# Fitting a minibinder to a lysine-rich face of SsrA-binding protein

How do you grip a surface crowded with lysine and arginine? Their charged tips are flexible and costly to pull out of water, while their hydrocarbon stems can lie against nonpolar groups. This site on the SsrA-binding protein of Rickettsia conorii mixes such residues with exposed aromatic and aliphatic side chains, so a binder has to accommodate both charge and grease.

The target sequence is: MTEYKKVIAQNKKALFNYFIEERLEAGIVLKGSEVRSLRQGKASIEESHAADTRHEVFLYNCHIAEYEKANRFNHATRRPRKLLLHTKEIKKIIGRIRIKGYTLVALSMYFNKKNKVKVELGIAKGKKLHDKRESIKEKDWKRDQSRLIRQK

The starting design, a helical minibinder of 91 residues, is: SEEEEDEEFFDASQRVWNLINKILSSEAFSGKAYKLLDRVFDFLEKVEAEINAAETDQEIHKVVAKYFDELEEYEEELEEMLEELEEAEAQ

Folding the sequences together gives this model.
Amino acid sequence: MTEYKKVIAQNKKALFNYFIEERLEAGIVLKGSEVRSLRQGKASIEESHAADTRHEVFLYNCHIAEYEKANRFNHATRRPRKLLLHTKEIKKIIGRIRIKGYTLVALSMYFNKKNKVKVELGIAKGKKLHDKRESIKEKDWKRDQSRLIRQK
Amino acid sequence: SEEEEDEEFFDASQRVWNLINKILSSEAFSGKAYKLLDRVFDFLEKVEAEINAAETDQEIHKVVAKYFDELEEYEEELEEMLEELEEAEAQ
């Protein structure tokens, strides 16, 4: 069942904190120094976020370490990076994340079978532990109030 | 593997949340259900705090390994509760 991927980074916290309703594979526009660092496995996406801008999707605050041999031609480690998606996928993302409670999360970054860097995006809804706990309290309060009105 | 165990844990956490939502939606919601959900939320808040405090994938796996059995036990309790509520609704 395992898909052929060489995983570079994974956002496991998002997998616990969100319901992931749909996953999309995106390409990513990278500099040569970034690709070299990614081959060394030197990236982190836990602090990243993805968002639409002018009908494009960007990955923000994803850390790709400087490549030691690139010197003055290195990249800014957390620079915004354009994600590559089909137009219909971008429209789907924009339409879905406009709904209250939905957001776009970056789940993983990996090399595919063709040795291209890909980003797995999730259209996700937060689990909202606090809201659910308040819902439990409210439902229990209503039940107790109903009992008091109707003697057993 | 550790990666497979982590994936199984996250899948189980999704199932637990689905069960919570079904129990909360039940017209037969009871004090017994409330007490179970309160314990489950105490547990989930503890897991959430430790997952979010972790700085590495290895630390995340330690949290998974620590709580996996308890998560599965709560999944089973929630399934039993939902069956009880569904039986009460059928009467």
């Amino acid at each position: 069942m395992t898909e052929y991927k060489k995983v570079i980074a994974q956002n496991k916290k998002a997998l616990f904190n969100y319901f992931i309703e749909e996953r999309l594979e995106a390409g990513i526009v990278l500099k040569g120094s970034e690709v070299r660092s990614l081959r060394q496995g030197k990236a982190s996406i836990e602090e990243s976020h993805a968002a639409d801008t002018r009908h494009e999707v960007f990955l923000y605050n994803c850390h790709i370490a400087e490549y030691e041999k690139a010197n003055r031609f290195n990249h800014a480690t957390r620079r915004p990076r354009k994600l590559l998606l089909h137009t219909k996928e971008i429209k789907k993302i924009i339409g879905r994340i406009r709904i209250k409670g939905y957001t776009l999360v970056a789940l993983s970054m990996y090399f595919n079978k063709k040795n291209k860097v890909k980003v797995e995006l999730g259209i996700a809804k937060g689990k909202k532990l606090h809201d659910k706990r308040e819902s439990i309290k409210e439902k229990d309060w209503k039940r107790d109030q109903s009992r008091l009105i109707r003697q057993k | 593997s550790e990666e497979e165990e982590d994936e199984e844990f996250f899948d189980a956490s999704q199932r637990v949340w689905n069960l919570i939502n079904k129990i909360l939606s039940s017209e037969a919601f009871s004090g017994k259900a409330y007490k179970l959900l309160d314990r489950v939320f105490d547990f989930l808040e503890k897991v959430e705090a430790e997952i979010n405090a972790a700085e590495t994938d290895q630390e995340i796996h330690k949290v998974v390994a620590k709580y996996f059995d308890e998560l599965e036990e709560y999944e089973e309790e929630l399934e039993e509760m939902l069956e009880e509520l569904e039986e009460a609704e059928a009467q």

All structures and outcomes here are model predictions, and none has been checked by experiment. Each variant is built on the best design so far, called the reference, and compared with it.

## Variant 1

With p.Glu7Met/p.Tyr34Ala/p.Phe41Ile, predicted binding is stronger than for the starting design. On binder helix 1, Glu7 has no stable partner, whereas methionine lies against target Gln10, Lys12 and Leu15. On helix 2, both side chains shrink: Ala34 keeps target Asp140 but gives up Ile136 and Lys137, and Ile41 stays against target Leu129 and Arg133 with less reach than phenylalanine. The gain cannot be assigned to any one substitution, and all three enter the reference.

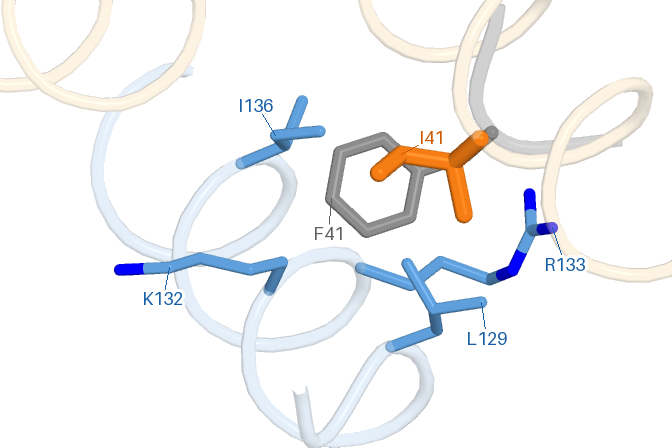
Binder p.Phe41Ile beside target Leu129, Lys132, Arg133 and Ile136, with the old side chain gray, the new one orange and target residues blue. Each close-up shows one of several predicted models, with close polar atoms joined by dashes; the text goes by what most predictions agree on, which may be fewer bonds.

## Variant 2

The pair p.Met7Leu/p.Phe10Tyr ranks far worse and is dropped. Leu7 only grazes target Leu15, losing methionine's reach to Gln10 and Lys12. Tyr10 keeps phenylalanine's contacts and adds a hydrogen bond to the backbone of target Lys12, but binder Gln14 loses its hydrogen bonds to the target backbone at Leu15 and Tyr18. Accommodating the new hydroxyl may nudge helix 1 out of position.

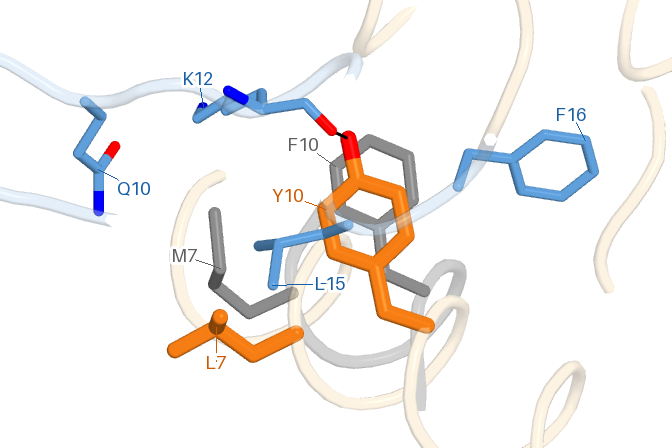
Binder p.Met7Leu/p.Phe10Tyr with target Gln10, Lys12, Leu15 and Phe16.

## Variant 3

For p.Ser30Asn/p.Asp38Leu, computed binding goes up. Binder loop position 30 just brushes target Arg143 either way. On helix 2, Asp38 hardly engages target Arg133 and Ile136, while leucine settles against both, and binder Ile41 now meets Ile136 too. An acid might look the natural partner for arginine, but nonpolar contact appears more useful here. Both substitutions are carried forward.

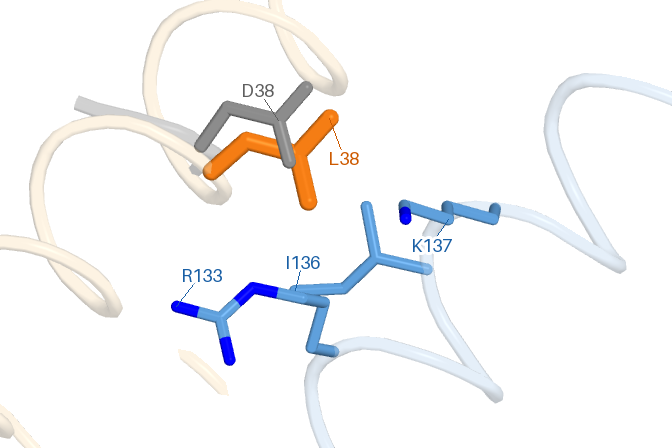
Binder p.Asp38Leu with target Arg133, Ile136 and Lys137.

## Variant 4

Restoring two starting residues, p.Met7Glu/p.Asn30Ser, leaves predicted binding about the same. Glu7 trades methionine's nonpolar contacts for a hydrogen bond to target Gln10, and Ser30 remains on the fringe near target Arg143. Unless their effects cancel, neither choice matters much, which points to binder positions 34, 38 and 41 for the earlier gains. The reference keeps Met7 and Asn30.

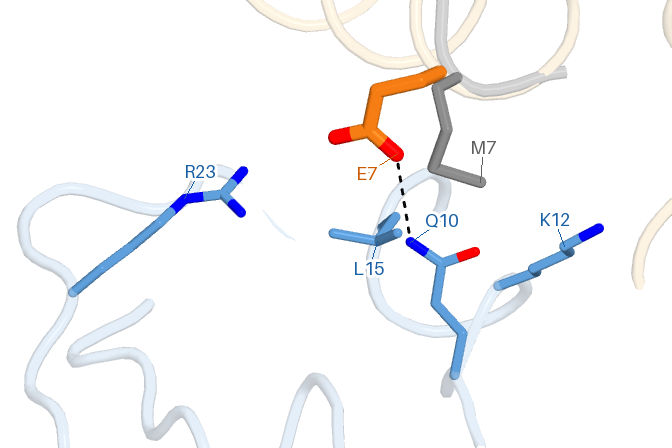
Binder p.Met7Glu with target Gln10, Lys12, Leu15 and Arg23.

## Variant 5

The combination p.Trp17Tyr/p.Gly31Trp/p.Leu38Thr underperforms in silico and is set aside. On helix 1, Tyr17 retains tryptophan's target partners (Phe19, Lys127, Leu129 and Lys132) and adds a hydrogen bond to the Lys127 backbone. Trp31, despite its bulk, scarcely reaches the target. Thr38 withdraws from target Arg133 and Ile136, and binder Ile41 also loses Ile136, so poorer nonpolar coverage is a plausible cause.

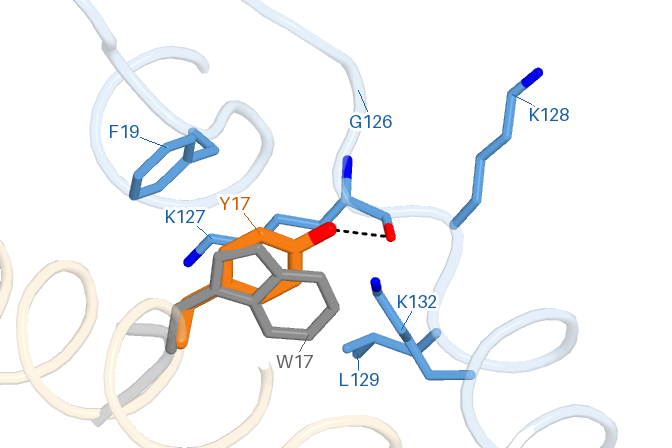
Binder p.Trp17Tyr with target Phe19, Lys127, Leu129 and Lys132.

## Variant 6

With p.Trp17Arg/p.Ile41Tyr, predicted binding is far weaker, and the reference stands. Arg17 still meets target Phe19 and hydrogen-bonds to the Phe16 backbone, but abandons Lys127, Leu129 and Lys132. Tyr41 keeps isoleucine's partners. The likelier culprit is the exchange of a broad ring for a positive charge near the target's lysines, although tyrosine's bulk could contribute.

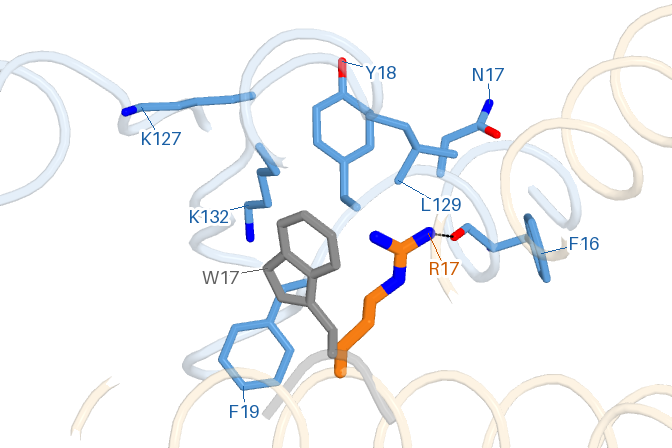
Binder p.Trp17Arg with target Phe16, Phe19, Lys127, Leu129 and Lys132.

## Variant 7

By the score, p.Ser13His/p.Phe29Glu/p.Ala34Tyr is far inferior, so it is not kept. His13 adds a hydrogen bond to target Lys127, and Tyr34 gains target Ile136 and Lys139. In the binder loop, however, Glu29 leaves target Lys139 and Asp140 for Arg143. Binder Phe9 and Phe10 also lose target Phe16 and Leu15 respectively, suggesting that the new contacts come at the expense of the wider fit.

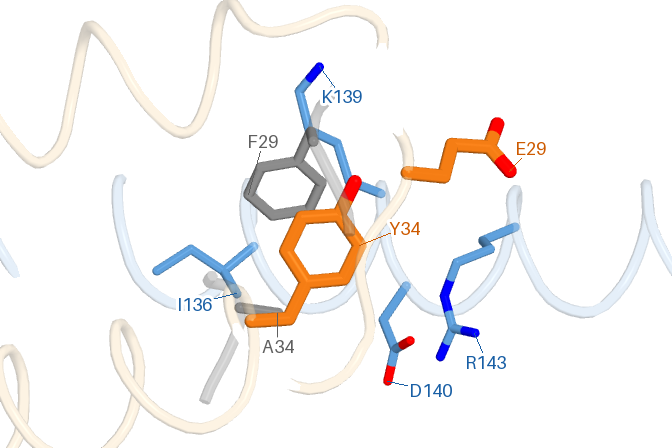
Binder p.Phe29Glu/p.Ala34Tyr with target Ile136, Lys139, Asp140 and Arg143.

## Variant 8

Introducing p.Asn52Glu/p.Asp57Leu sends computed binding down. At the end of helix 2, Glu52 preserves asparagine's hydrogen bonds to target Lys13 and Asn17. On helix 3, Leu57 rests against target Lys12 as aspartate does. Binder Met7 slips off target Gln10, but the contacts offer no clear explanation. Neither substitution is retained.

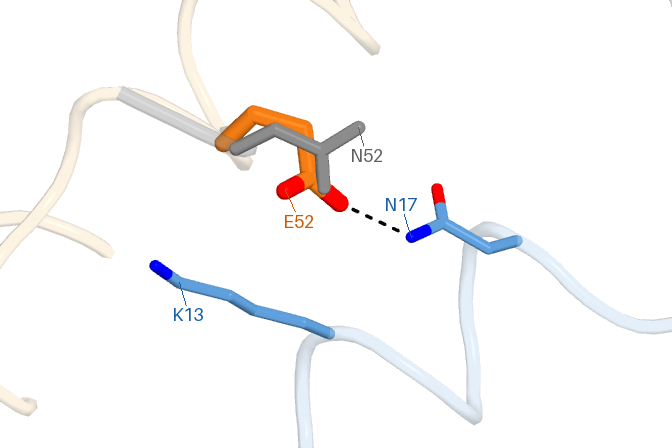
Binder p.Asn52Glu with target Lys13 and Asn17.

## Variant 9

The set p.Met7Glu/p.Asn30Ser/p.Ile41Leu ranks worse, leaving the reference unchanged. Glu7 and Ser30 make little contact here, but that pair is neutral in variant 4, which implicates Leu41. It keeps target Lys132, Arg133 and Ile136 while losing Leu129. Leucine and isoleucine are the same size, so the position of the branch seems to decide the fit.

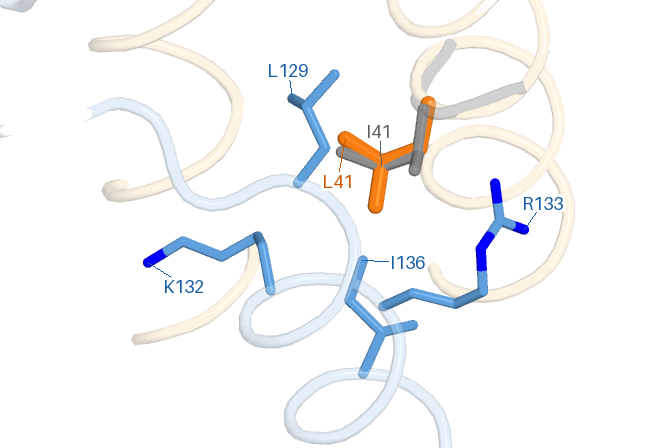
Binder p.Ile41Leu with target Leu129, Lys132, Arg133 and Ile136.

## Variant 10

After p.Phe10Gln/p.Asn52Tyr, computed binding falls sharply, and both are discarded. Binder Phe10 spans target Lys12, Leu15 and Phe16; glutamine loses Lys12 and brings a polar amide to a greasy patch. Tyr52 keeps its backbone hydrogen bond to target Lys13 but lacks asparagine's bond to target Asn17. Either loss could matter.

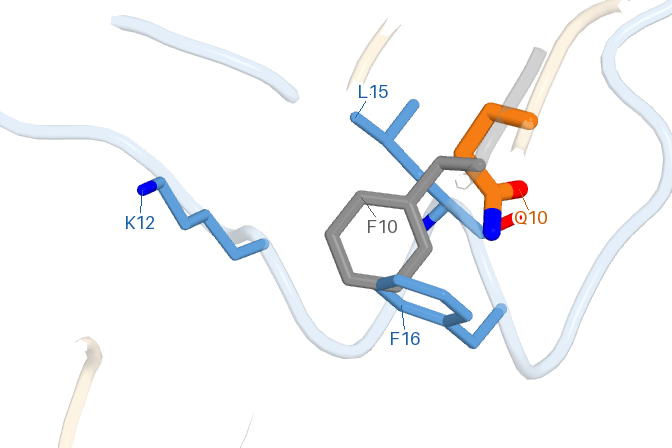
Binder p.Phe10Gln with target Lys12, Leu15 and Phe16.

## Variant 11

In silico, p.Asn21Tyr/p.Ser26Val/p.Gly31Glu underperforms by a wide margin. Tyr21 on helix 1 leans on target Phe19 and Lys132 but forfeits asparagine's hydrogen bond to Lys132. In the loop, Val26 loses the backbone hydrogen bond to target Lys139, while Glu31 stays peripheral. Added nonpolar contact apparently fails to repay the lost bonds to these lysines. The reference stays.

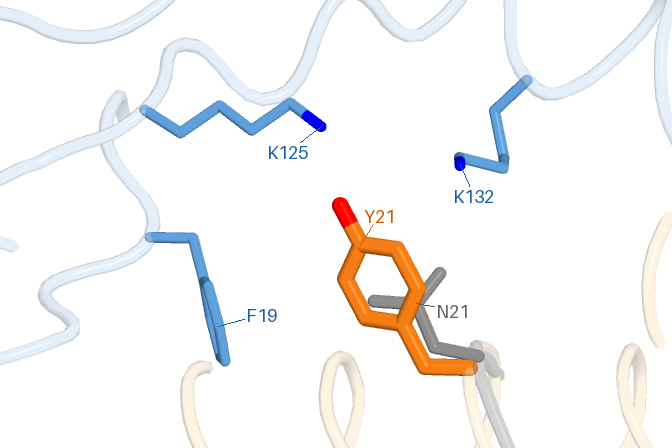
Binder p.Asn21Tyr with target Phe19, Lys125 and Lys132.

## Variant 12

The substitutions p.Trp17Asp/p.Asp57Glu give weaker predicted binding and are not adopted. Glu57 gains a salt bridge to target Lys12, but short Asp17 only skims target Phe19 and Lys127 and no longer reaches Leu129 or Lys132. Even among lysines, complementary charge seems a poor replacement for tryptophan's surface.

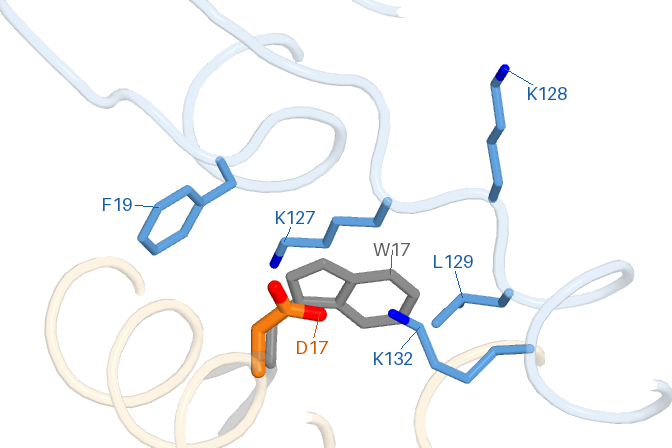
Binder p.Trp17Asp with target Phe19, Lys127, Leu129 and Lys132.

## Variant 13

With p.Ser25Asp/p.Glu48Gln, the design ranks slightly better. Binder position 25 remains at the edge of target Lys139. On helix 2, Gln48 keeps glutamate's contacts with target Phe16 and Leu129 and adds a hydrogen bond to Asn17, while binder Ser13 gains one to target Lys127. An amide of similar shape that can both donate and accept hydrogen bonds may explain the small gain. Both substitutions join the reference.

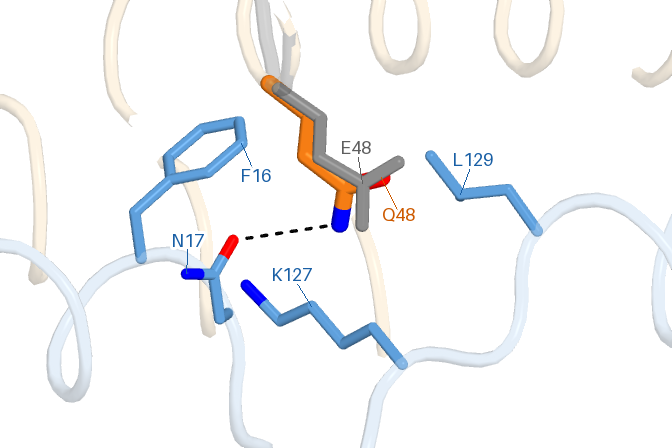
Binder p.Glu48Gln with target Phe16, Asn17, Lys127 and Leu129.

## Variant 14

The pair p.Asn30Ile/p.Asn52Gln is inferior by the score and is left out. Ile30 remains marginal, and Gln52 makes the same hydrogen bonds as asparagine. Yet binder Gln48 loses its bond to target Asn17, as does binder Ser13 to target Lys127. The longer amide at position 52 may unsettle the neighboring polar network.

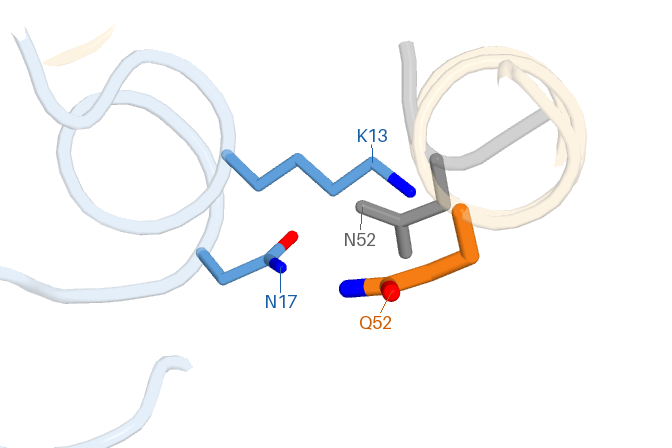
Binder p.Asn52Gln with target Lys13 and Asn17.

## Variant 15

For p.Phe29Trp/p.Asn52Phe, computed binding goes down, so the reference holds. Trp29 extends the loop's contacts from target Lys139 and Asp140 to Ile136 and Arg143 as well. The Phe52 ring, however, cannot hydrogen-bond to target Asn17, and binder Leu38 loses target Arg133 and Lys137. These losses may outweigh whatever the larger ring adds.

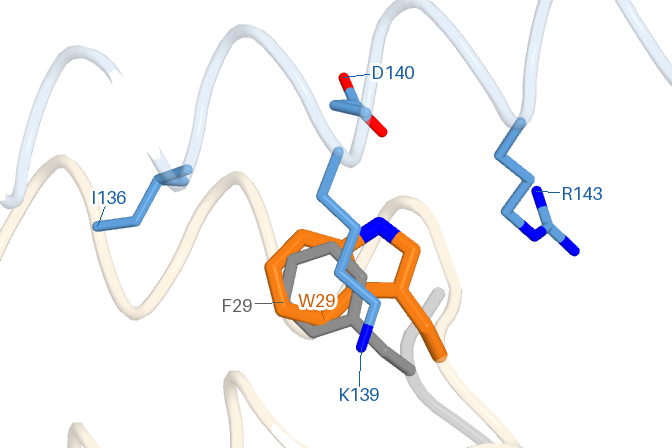
Binder p.Phe29Trp with target Ile136, Lys139, Asp140 and Arg143.

## Variant 16

Trimming helix 1 with p.Ser13Gly/p.Trp17Phe makes predicted binding weaker. Gly13 gives up serine's contact with target Phe16 and its hydrogen bond to Lys127, and glycine generally destabilizes helices. Phe17 keeps all of tryptophan's partners with a smaller ring, so its share of the loss is uncertain. Neither change is carried forward.

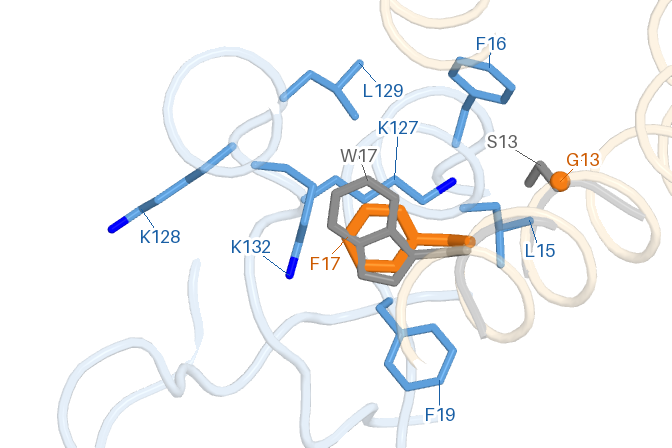
Binder p.Ser13Gly/p.Trp17Phe with target Phe16, Phe19, Lys127, Leu129 and Lys132.

## Variant 17

The combination p.Gln14Asn/p.Leu24Glu/p.Arg39Lys ranks worse and is not kept. Binder Gln14 hydrogen-bonds to the target backbone at Leu15, Tyr18 and Ile20; the shorter asparagine bonds to target Lys127 instead. Glu24 trades some of leucine's nonpolar contact for a salt bridge to target Lys132 and a hydrogen bond to Ser135. Binder position 39 has no lasting target contact either way. The new polar links probably fail to replace what is lost.

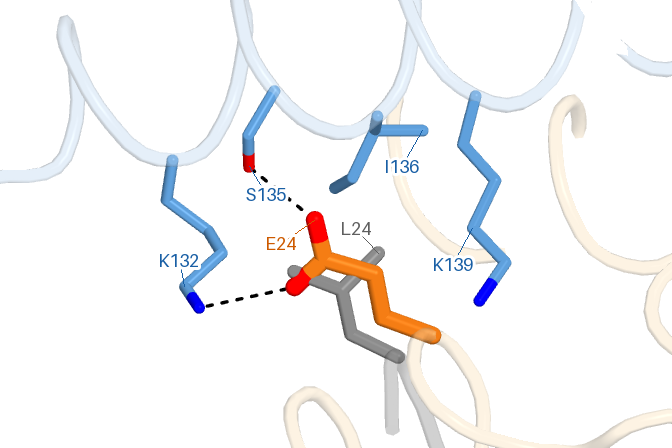
Binder p.Leu24Glu with target Lys132, Ser135, Ile136 and Lys139.

## What this target wants from a binder

The best design is variant 13, which ranks far better than the start and carries p.Glu7Met/p.Ser25Asp/p.Ser30Asn/p.Tyr34Ala/p.Asp38Leu/p.Phe41Ile/p.Glu48Gln.

Its sequence is: SEEEEDMEFFDASQRVWNLINKILDSEAFNGKAAKLLLRVIDFLEKVQAEINAAETDQEIHKVVAKYFDELEEYEEELEEMLEELEEAEAQ

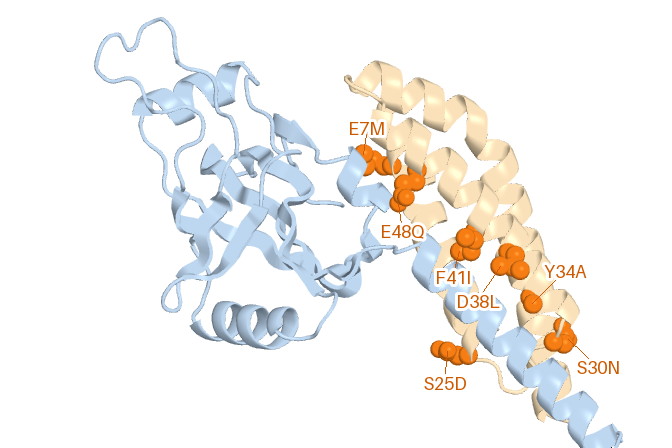
The final complex, with the target pale blue, the binder pale orange and side chains that differ from the start as orange spheres.

Because the substitutions come in groups, most single-position preferences are inferences. On binder helix 1, the predictions favor aromatic rings: Phe10 against target Lys12, Leu15 and Phe16, and Trp17 across target Phe19, Leu129 and the nearby lysines. On helix 2, they favor aliphatic Leu38 and Ile41 over target Leu129, Arg133 and Ile136, alongside a small binder residue at position 34. Binder Leu24 and Phe29 extend this nonpolar cover toward target Lys139.

Around that core, the models prefer neutral polar side chains of suitable length. Binder Gln14 reaches the target backbone, binder Ser13 and Asn21 bond to target Lys127 and Lys132, and binder Gln48 and Asn52 share target Asn17. Binder positions 7 and 30 appear to allow some choice.

The predictions argue against placing charged or small polar residues at the nonpolar anchors, replacing binder Asn52, or adding bulk at the cost of existing hydrogen bonds. For all this site's positive charge, they favor close nonpolar fit and well-placed amides over simply adding acids.